# Fitting a Minibinder to a DinI Family Protein

How can a small protein cover exposed hydrophobic side chains while satisfying the polar and charged groups beside them? That is the chemical problem posed by this site on a DinI family protein from Enterobacterales. The binder is a 71-residue minibinder.

Target sequence: MRVEVLFDKQAKVSQPVMAALANELQKKISPQFPNARFRVASSSSTLLQVTGTKDETEYQSIQSIIQEIWEDDSWVPVN

Starting binder: PNAEAIAILRPYLTMLENQRDGGEKVKVTIVIRRGKEVVEFRVEIAEKNKEEVRKIAEKFRQKGYEVEIRV

Modelled complex:
Amino acid sequence: MRVEVLFDKQAKVSQPVMAALANELQKKISPQFPNARFRVASSSSTLLQVTGTKDETEYQSIQSIIQEIWEDDSWVPVN
Amino acid sequence: PNAEAIAILRPYLTMLENQRDGGEKVKVTIVIRRGKEVVEFRVEIAEKNKEEVRKIAEKFRQKGYEVEIRV
């Protein structure tokens, strides 16, 4: 199971923010899904994709966790 | 900075657009303003996900952003 987040390079999201997101994803998802893999990077496109889940129930569980991460932005570095 | 907080929404909104669980899709425009800065997202998401968008908008409002959701 894989969670991939790509930020468009034009959005100019900093490396500290991307690293913080990768850490938060690992922190919130790995306890329940220890085999999950995460990628957060800059790219020419924008993407948040969950792939390689066993079934729709697993997909929805991960999606709910991701939603909580975006709803609780305490993990975002403040300058 | 404030721009980064807004920019991190884009991938999340893309995930909502790309959900394969079906249902009726609605066009939603999200306008986030702070001072003279305005960012607009136009997305097409399943109707059931409107509440998720509203929750995110409320978080931005709590931070002092003006947020408008148009359906």

Every complex here is a computed model, and every outcome is predicted from those models rather than measured. Mutations are always in the binder. Each mutant is compared with the parent sequence, the best design so far, and its mutations carry forward only if it is superior.

## Helix 1 and its flanking contacts

Problem: Binder P11 rests on target V5, F7 and T46, and binder Y12 on target I66, Q67 and W70. What does P11D/Y12F do?

Solution: Predicted binding is far weaker, and no reliable pose emerges. A carboxylate beside hydrophobic residues may be costly, though the lost tyrosine hydroxyl could also matter.

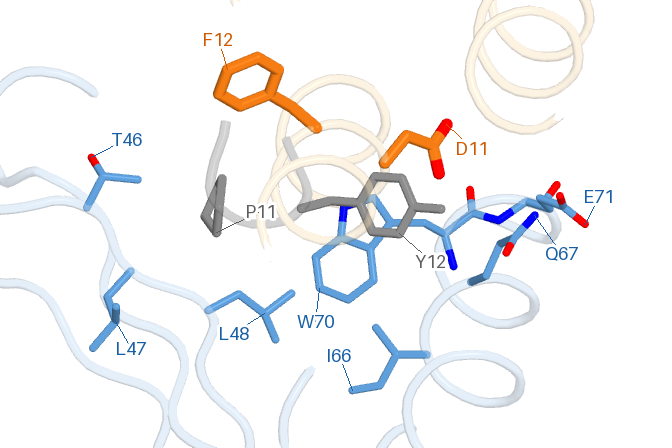
P11D/Y12F is laid onto the parent's pose near target T46, I66 and W70, with old side chains gray, new ones orange and target residues blue. These views use one predicted model apiece and draw its polar contacts as dashes; some don't hold up in repeat predictions, and the text doesn't count them.

Problem: Binder A7 grazes target F7, A11 and V13, while K59, on binder helix 2, lies against target E71. How does A7F/K59Y fare?

Solution: It is predicted to bind worse, and its placement is uncertain. Phenylalanine may crowd position 7, while tyrosine removes a positive charge near an acidic surface.

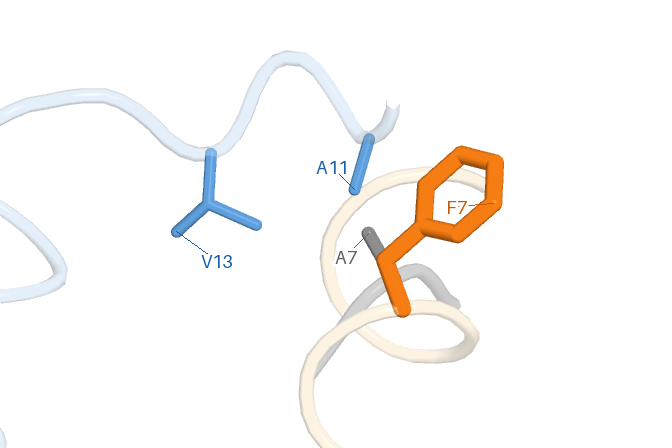
A7F is shown with target A11 and V13.

Problem: Binder loop residue D21 skims target E56, and binder K59 meets target E71. What follows from D21S/K59R?

Solution: Predicted binding is essentially unchanged. Binder S21 has no lasting contact, and R59 adds a hydrogen bond to the backbone of target E71. Binder M15 loses target Q63 and I66, possibly offsetting that gain.

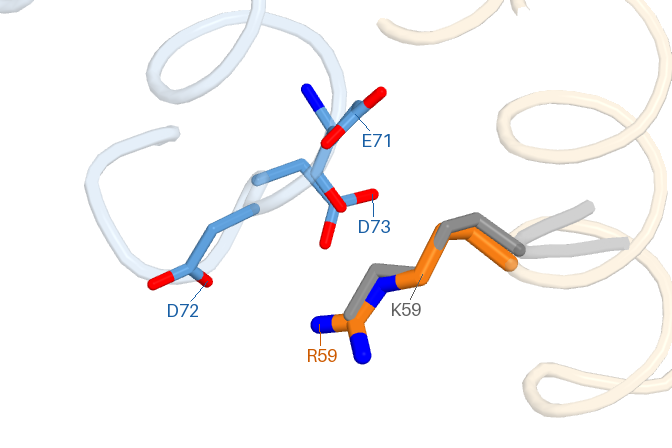
K59R is shown with target E71, D72 and D73.

Problem: Binder I8 lies against target F7 and W75, and its backbone hydrogen-bonds to target W70. On binder helix 2, E52 contacts target Q67. How does I8L/E52R compare?

Solution: It is about level by the score. Leucine keeps those contacts and adds target V17 and V76, while arginine adds a backbone hydrogen bond to target Q67. Binder M15 loses target I66, so gains and losses may cancel.

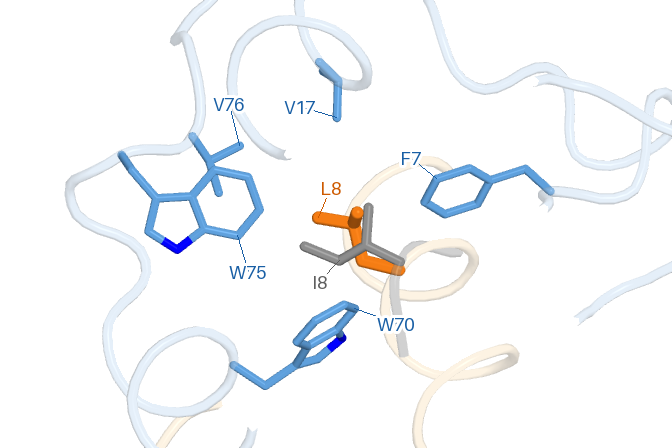
I8L is shown among target F7, V17, W70, W75 and V76.

Problem: Binder P11 covers target V5, F7 and T46, and binder T14 brushes target T46 and L47. What does P11R/T14I do?

Solution: The mutant is far inferior by the score and has no dependable pose. As with aspartate, charge at position 11 may suit this patch poorly, but T14I could share the blame.

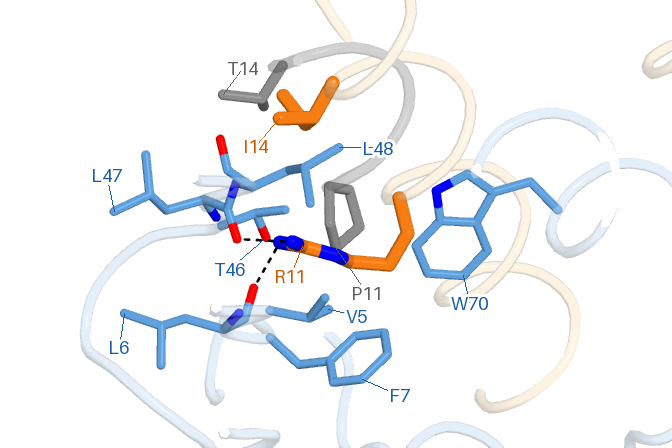
P11R/T14I is shown near target V5, F7, T46 and L47.

Problem: Binder L9 only just reaches target W70, while binder Y12 spans target I66, Q67 and W70. How does L9W/Y12I fare?

Solution: Predicted binding is weaker, with the pose unresolved. Branched isoleucine may be a poor substitute for a flat ring, or tryptophan may crowd position 9.

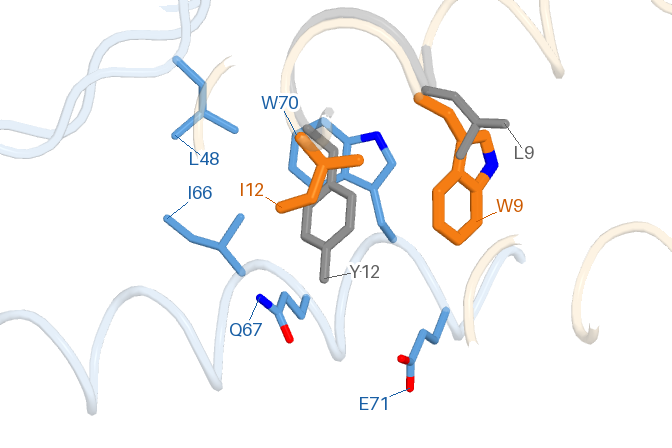
L9W/Y12I is shown near target I66, Q67 and W70.

Problem: Binder R10 leans on target T46, and binder Y12 on target I66, Q67 and W70. What comes of R10M/Y12H?

Solution: It is predicted to bind far worse and cannot be placed reliably. Every Y12 replacement has accompanied a decline, suggesting that tyrosine matters, although none is tested alone.

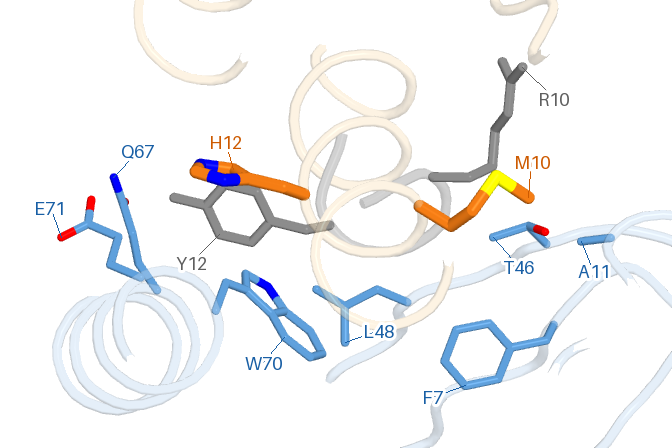
R10M/Y12H is shown near target T46, Q67 and W70.

## Both helices around target W70

Problem: Binder E52 contacts target Q67, and binder I56 grazes target W70 and E71. What does E52R/I56Q do?

Solution: Predicted binding is stronger, and this mutant becomes the parent sequence. Arginine hydrogen-bonds to target Q67, and glutamine settles against target W70. Binder K59 gains a hydrogen bond to that tryptophan's backbone and a salt bridge with target D73. A more positive helix plausibly suits this acidic surface, but E52R brings no gain alongside I8L, so it cannot take sole credit.

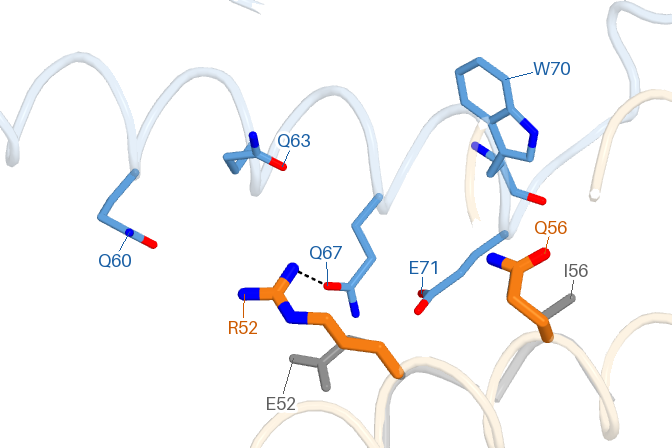
E52R/I56Q is shown near target Q67, W70 and E71.

Problem: Binder I8 now nestles among target F7, V17, W70, W75 and V76, while binder L9 skims target W70. How does I8L/L9Y compare?

Solution: It is inferior by the score. Leucine keeps most contacts but stops packing against target W70, which tyrosine hardly reaches. Binder Q56 and K59 also lose that tryptophan, so a ring at position 9 may disturb helix 2.

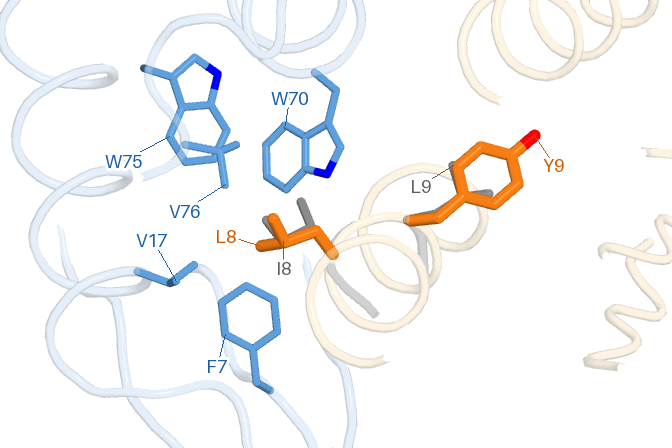
I8L/L9Y is shown near target F7, W70 and W75.

Problem: Binder M15 rests on target L48 and Q63, and binder Q56 on target W70. What follows from M15I/Q56D?

Solution: Predicted binding is much weaker, without a trustworthy pose. Isoleucine may lack methionine's reach, and aspartate may be repelled by target E71.

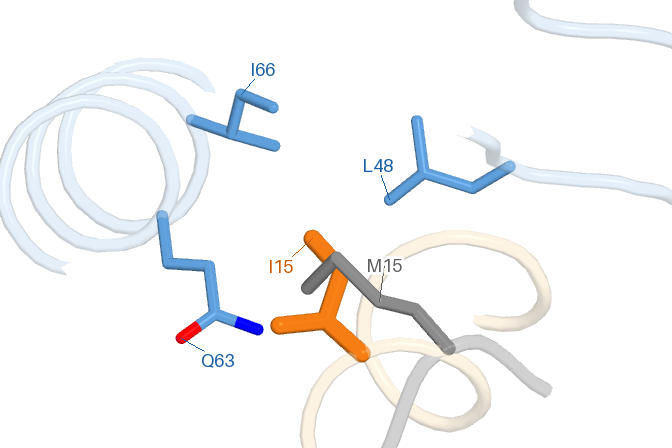
M15I is shown with target L48, Q63 and I66.

## Helix 1 against the target's strands and loops

Problem: The binder's terminal P1 has no stable contact, while its R10 meets target T46. What does P1S/R10W do?

Solution: It is far inferior by the score, and its pose is uncertain. Exchanging flexible arginine for a bulky ring is the likelier cause, since only position 10 starts in steady contact.

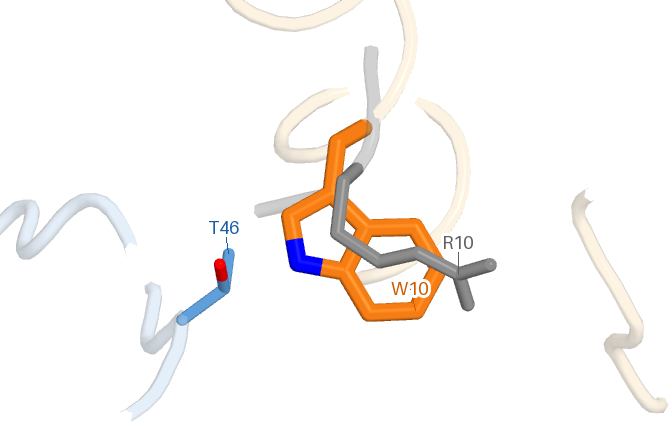
R10W is shown beside target T46.

Problem: Binder L9 brushes target W70, and binder P11 covers target V5, F7 and T46. How does L9W/P11Y fare?

Solution: It is predicted to bind worse. Tryptophan finds no steady partner, while tyrosine adds target L47, L48 and W70, plus hydrogen bonds to the backbone of target L6 and L47. However, binder I8 loses target F7, V17 and its hydrogen bond, suggesting that added bulk unseats a neighbor.

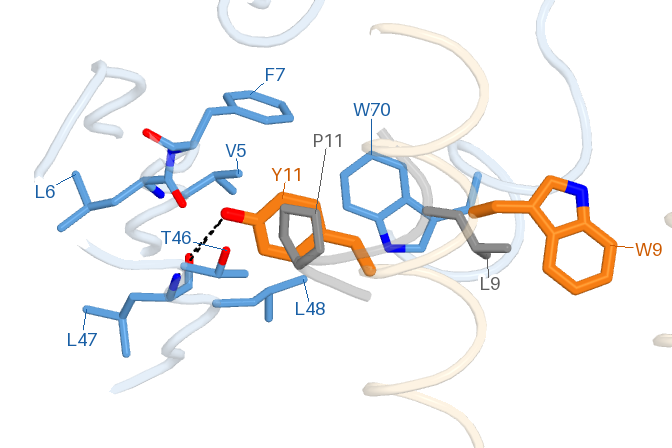
L9W/P11Y is shown near target L6, F7, L47 and W70.

Problem: Binder E4 hydrogen-bonds to the side chain and backbone of target S14 and touches target V17. Binder I8 sits in the hydrophobic cluster around target W75. What comes of E4L/I8W?

Solution: Predicted binding is far weaker. Tryptophan retains isoleucine's partners, but leucine holds none, and helix 2 loses contacts with target W70 and E71. Both the missing hydrogen bonds and the larger ring may contribute.

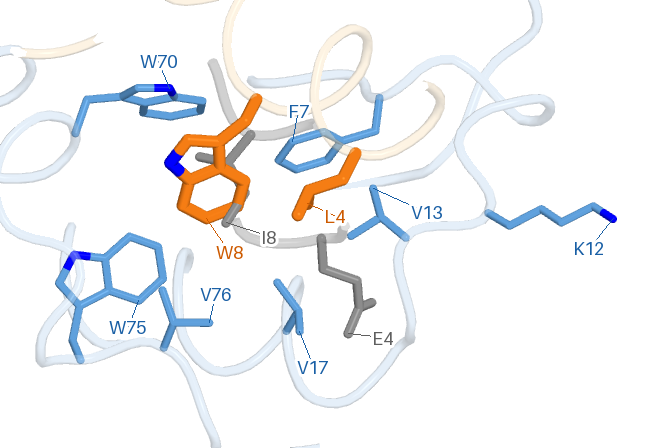
E4L/I8W is shown near target V17, W70 and W75.

Problem: Binder I8 occupies that same cluster, and binder P11 lies on target V5, F7 and T46. What does I8V/P11S do?

Solution: It is predicted to bind far worse. The pose shifts, leaving valine with only glancing contacts and serine against target F7 and W70. Binder E4 loses its bond to the backbone of target S14. These small side chains probably leave the hydrophobic surface underfilled.

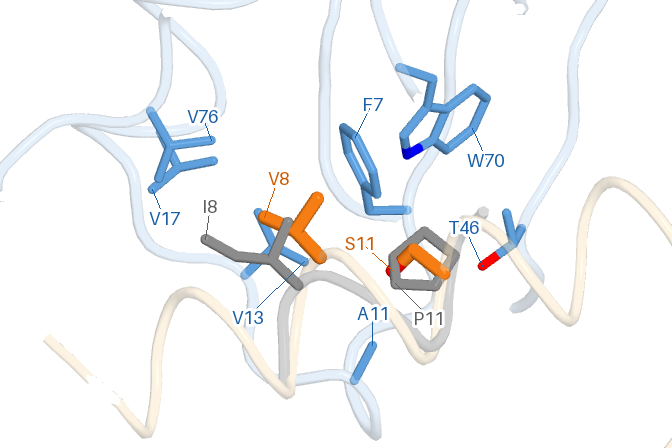
I8V/P11S is shown near target F7, V17 and W70, with the old binder laid onto the new pose.

Problem: Binder R10 contacts target T46, and binder Q56 contacts target W70. How does R10L/Q56W compare?

Solution: It is inferior by the score. Leucine scarcely reaches target T46, while tryptophan stays against target W70. Despite new hydrogen bonds elsewhere, binder I8 loses target F7 and V76, which may explain the decline.

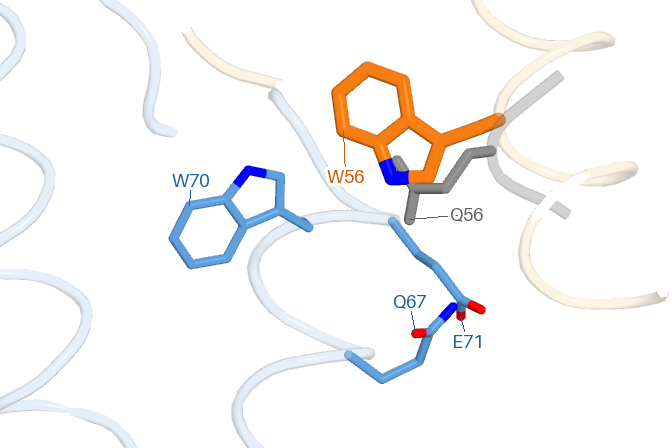
Q56W is shown with target Q67, W70 and E71.

Problem: Binder E4 engages target S14 and V17, and binder P11 covers target V5, F7 and T46. What follows from E4D/P11M?

Solution: It is predicted to bind far better and becomes the parent sequence. Aspartate preserves glutamate's contacts, and methionine keeps proline's while adding target W70. Binder A7 gains target F7 and binder Y12 hydrogen-bonds to target E71, although binder I8 loses some contacts. Flexible, nonpolar methionine may fit the patch better, and the shorter acid may also help; their effects are not separated.

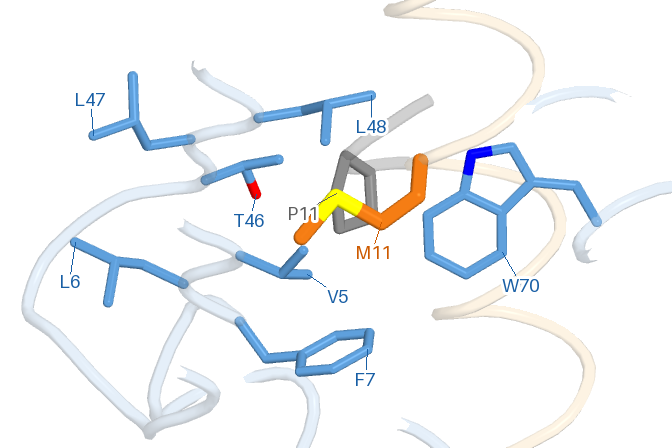
P11M is shown among target V5, F7, T46 and W70.

## The polar rim

Problem: Neither binder N18, in helix 1, nor binder K25, in strand 1, steadily contacts the target. What does N18Q/K25R do?

Solution: Predicted binding is about the same. Glutamine grazes target L48, and arginine remains unengaged. Binder Q56 gains target E71, while binder R20 loses target E56 and Y59. These conservative, peripheral mutations appear to matter little.

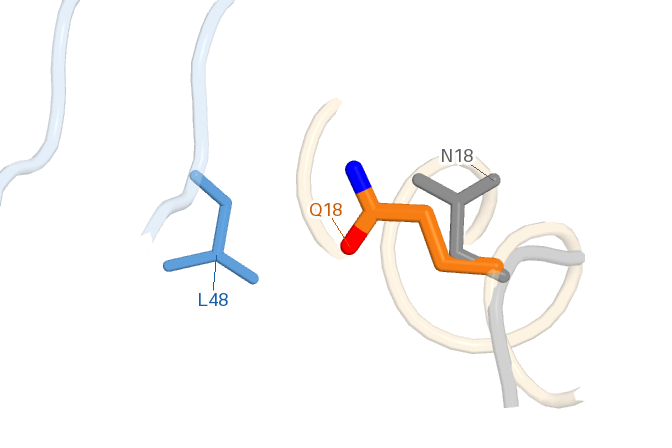
N18Q is shown beside target L48.

Problem: Binder D4 engages target S14 and V17, while binder Q56 now only skims target W70 and E71. How does D4E/Q56E fare?

Solution: It is far inferior by the score. Position 4 keeps its partners, and binder E56 lies against target E71. The contacts alone do not explain so large a drop; repulsion between these glutamates is plausible, as is a preference for aspartate at position 4.

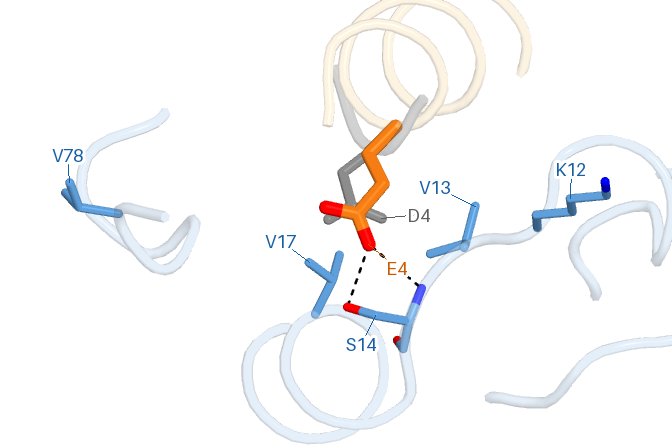
D4E is shown near target V13, S14 and V17.

Problem: Binder R52 now forms a salt bridge with target E71, and binder Q56 brushes target W70 and E71. What comes of R52V/Q56I?

Solution: Predicted binding is weaker. Valine hardly reaches target E71, and isoleucine has no lasting contact. Target Q67 trades a hydrogen bond with binder Q19 for one with binder Y12. The lost salt bridge is a likely cost, though Q56I may contribute.

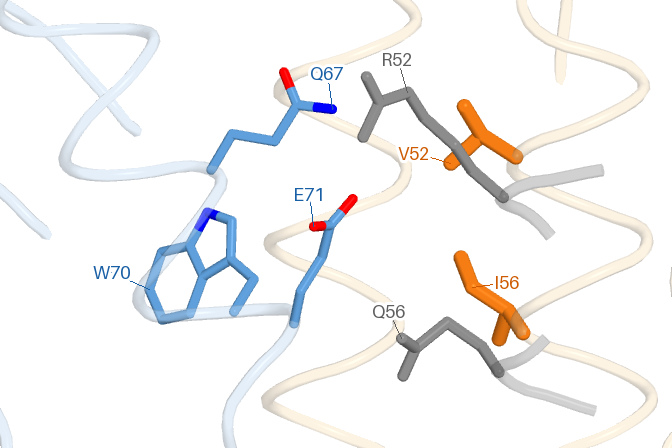
R52V/Q56I is shown with target Q67, W70 and E71.

## The whole interface

The best design carries E4D/P11M/E52R/I56Q. It is predicted to bind far better than the starting binder, and its interface is modeled with confidence.

Final binder: PNADAIAILRMYLTMLENQRDGGEKVKVTIVIRRGKEVVEFRVEIAEKNKERVRKQAEKFRQKGYEVEIRV

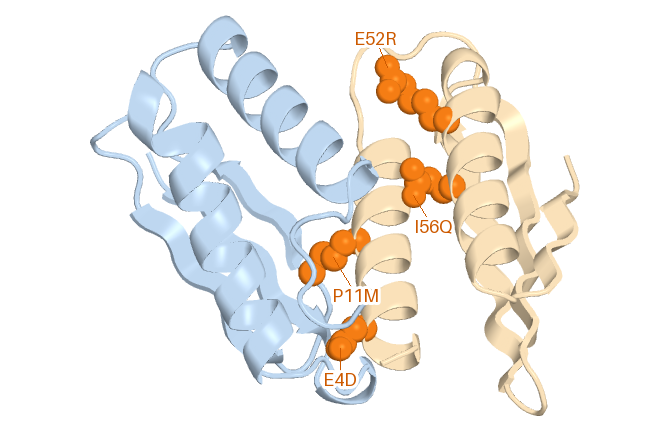
The final complex shows the target in pale blue and the binder in pale orange, with side chains that differ from the start as orange spheres.

Because mutations come in pairs, preferences at single positions remain inferences. On binder helix 1, the predictions favor medium-sized nonpolar side chains: I8 against target W70, W75 and V76; M11 against target V5, F7, T46 and W70; and M15 against target L48 and I66. They also favor keeping binder A7 small and R10 long and polar, with Y12 offering a ring to target W70 and a hydrogen bond to target E71.

Around that core, the predictions favor polar partners. Binder D4 supplies a short hydrogen-bond acceptor for target S14, and binder Q19 bonds to target Q67. The binder's basic R20, R52, K59 and K63 face the target's acidic E56, E71 and D73, with neutral glutamine at binder position 56.

The predictions disfavor charged, very small or aromatic side chains at binder position 11, large rings at positions 7 through 10, replacement of Y12, loss of hydrogen bonding at position 4, and an acid at position 56.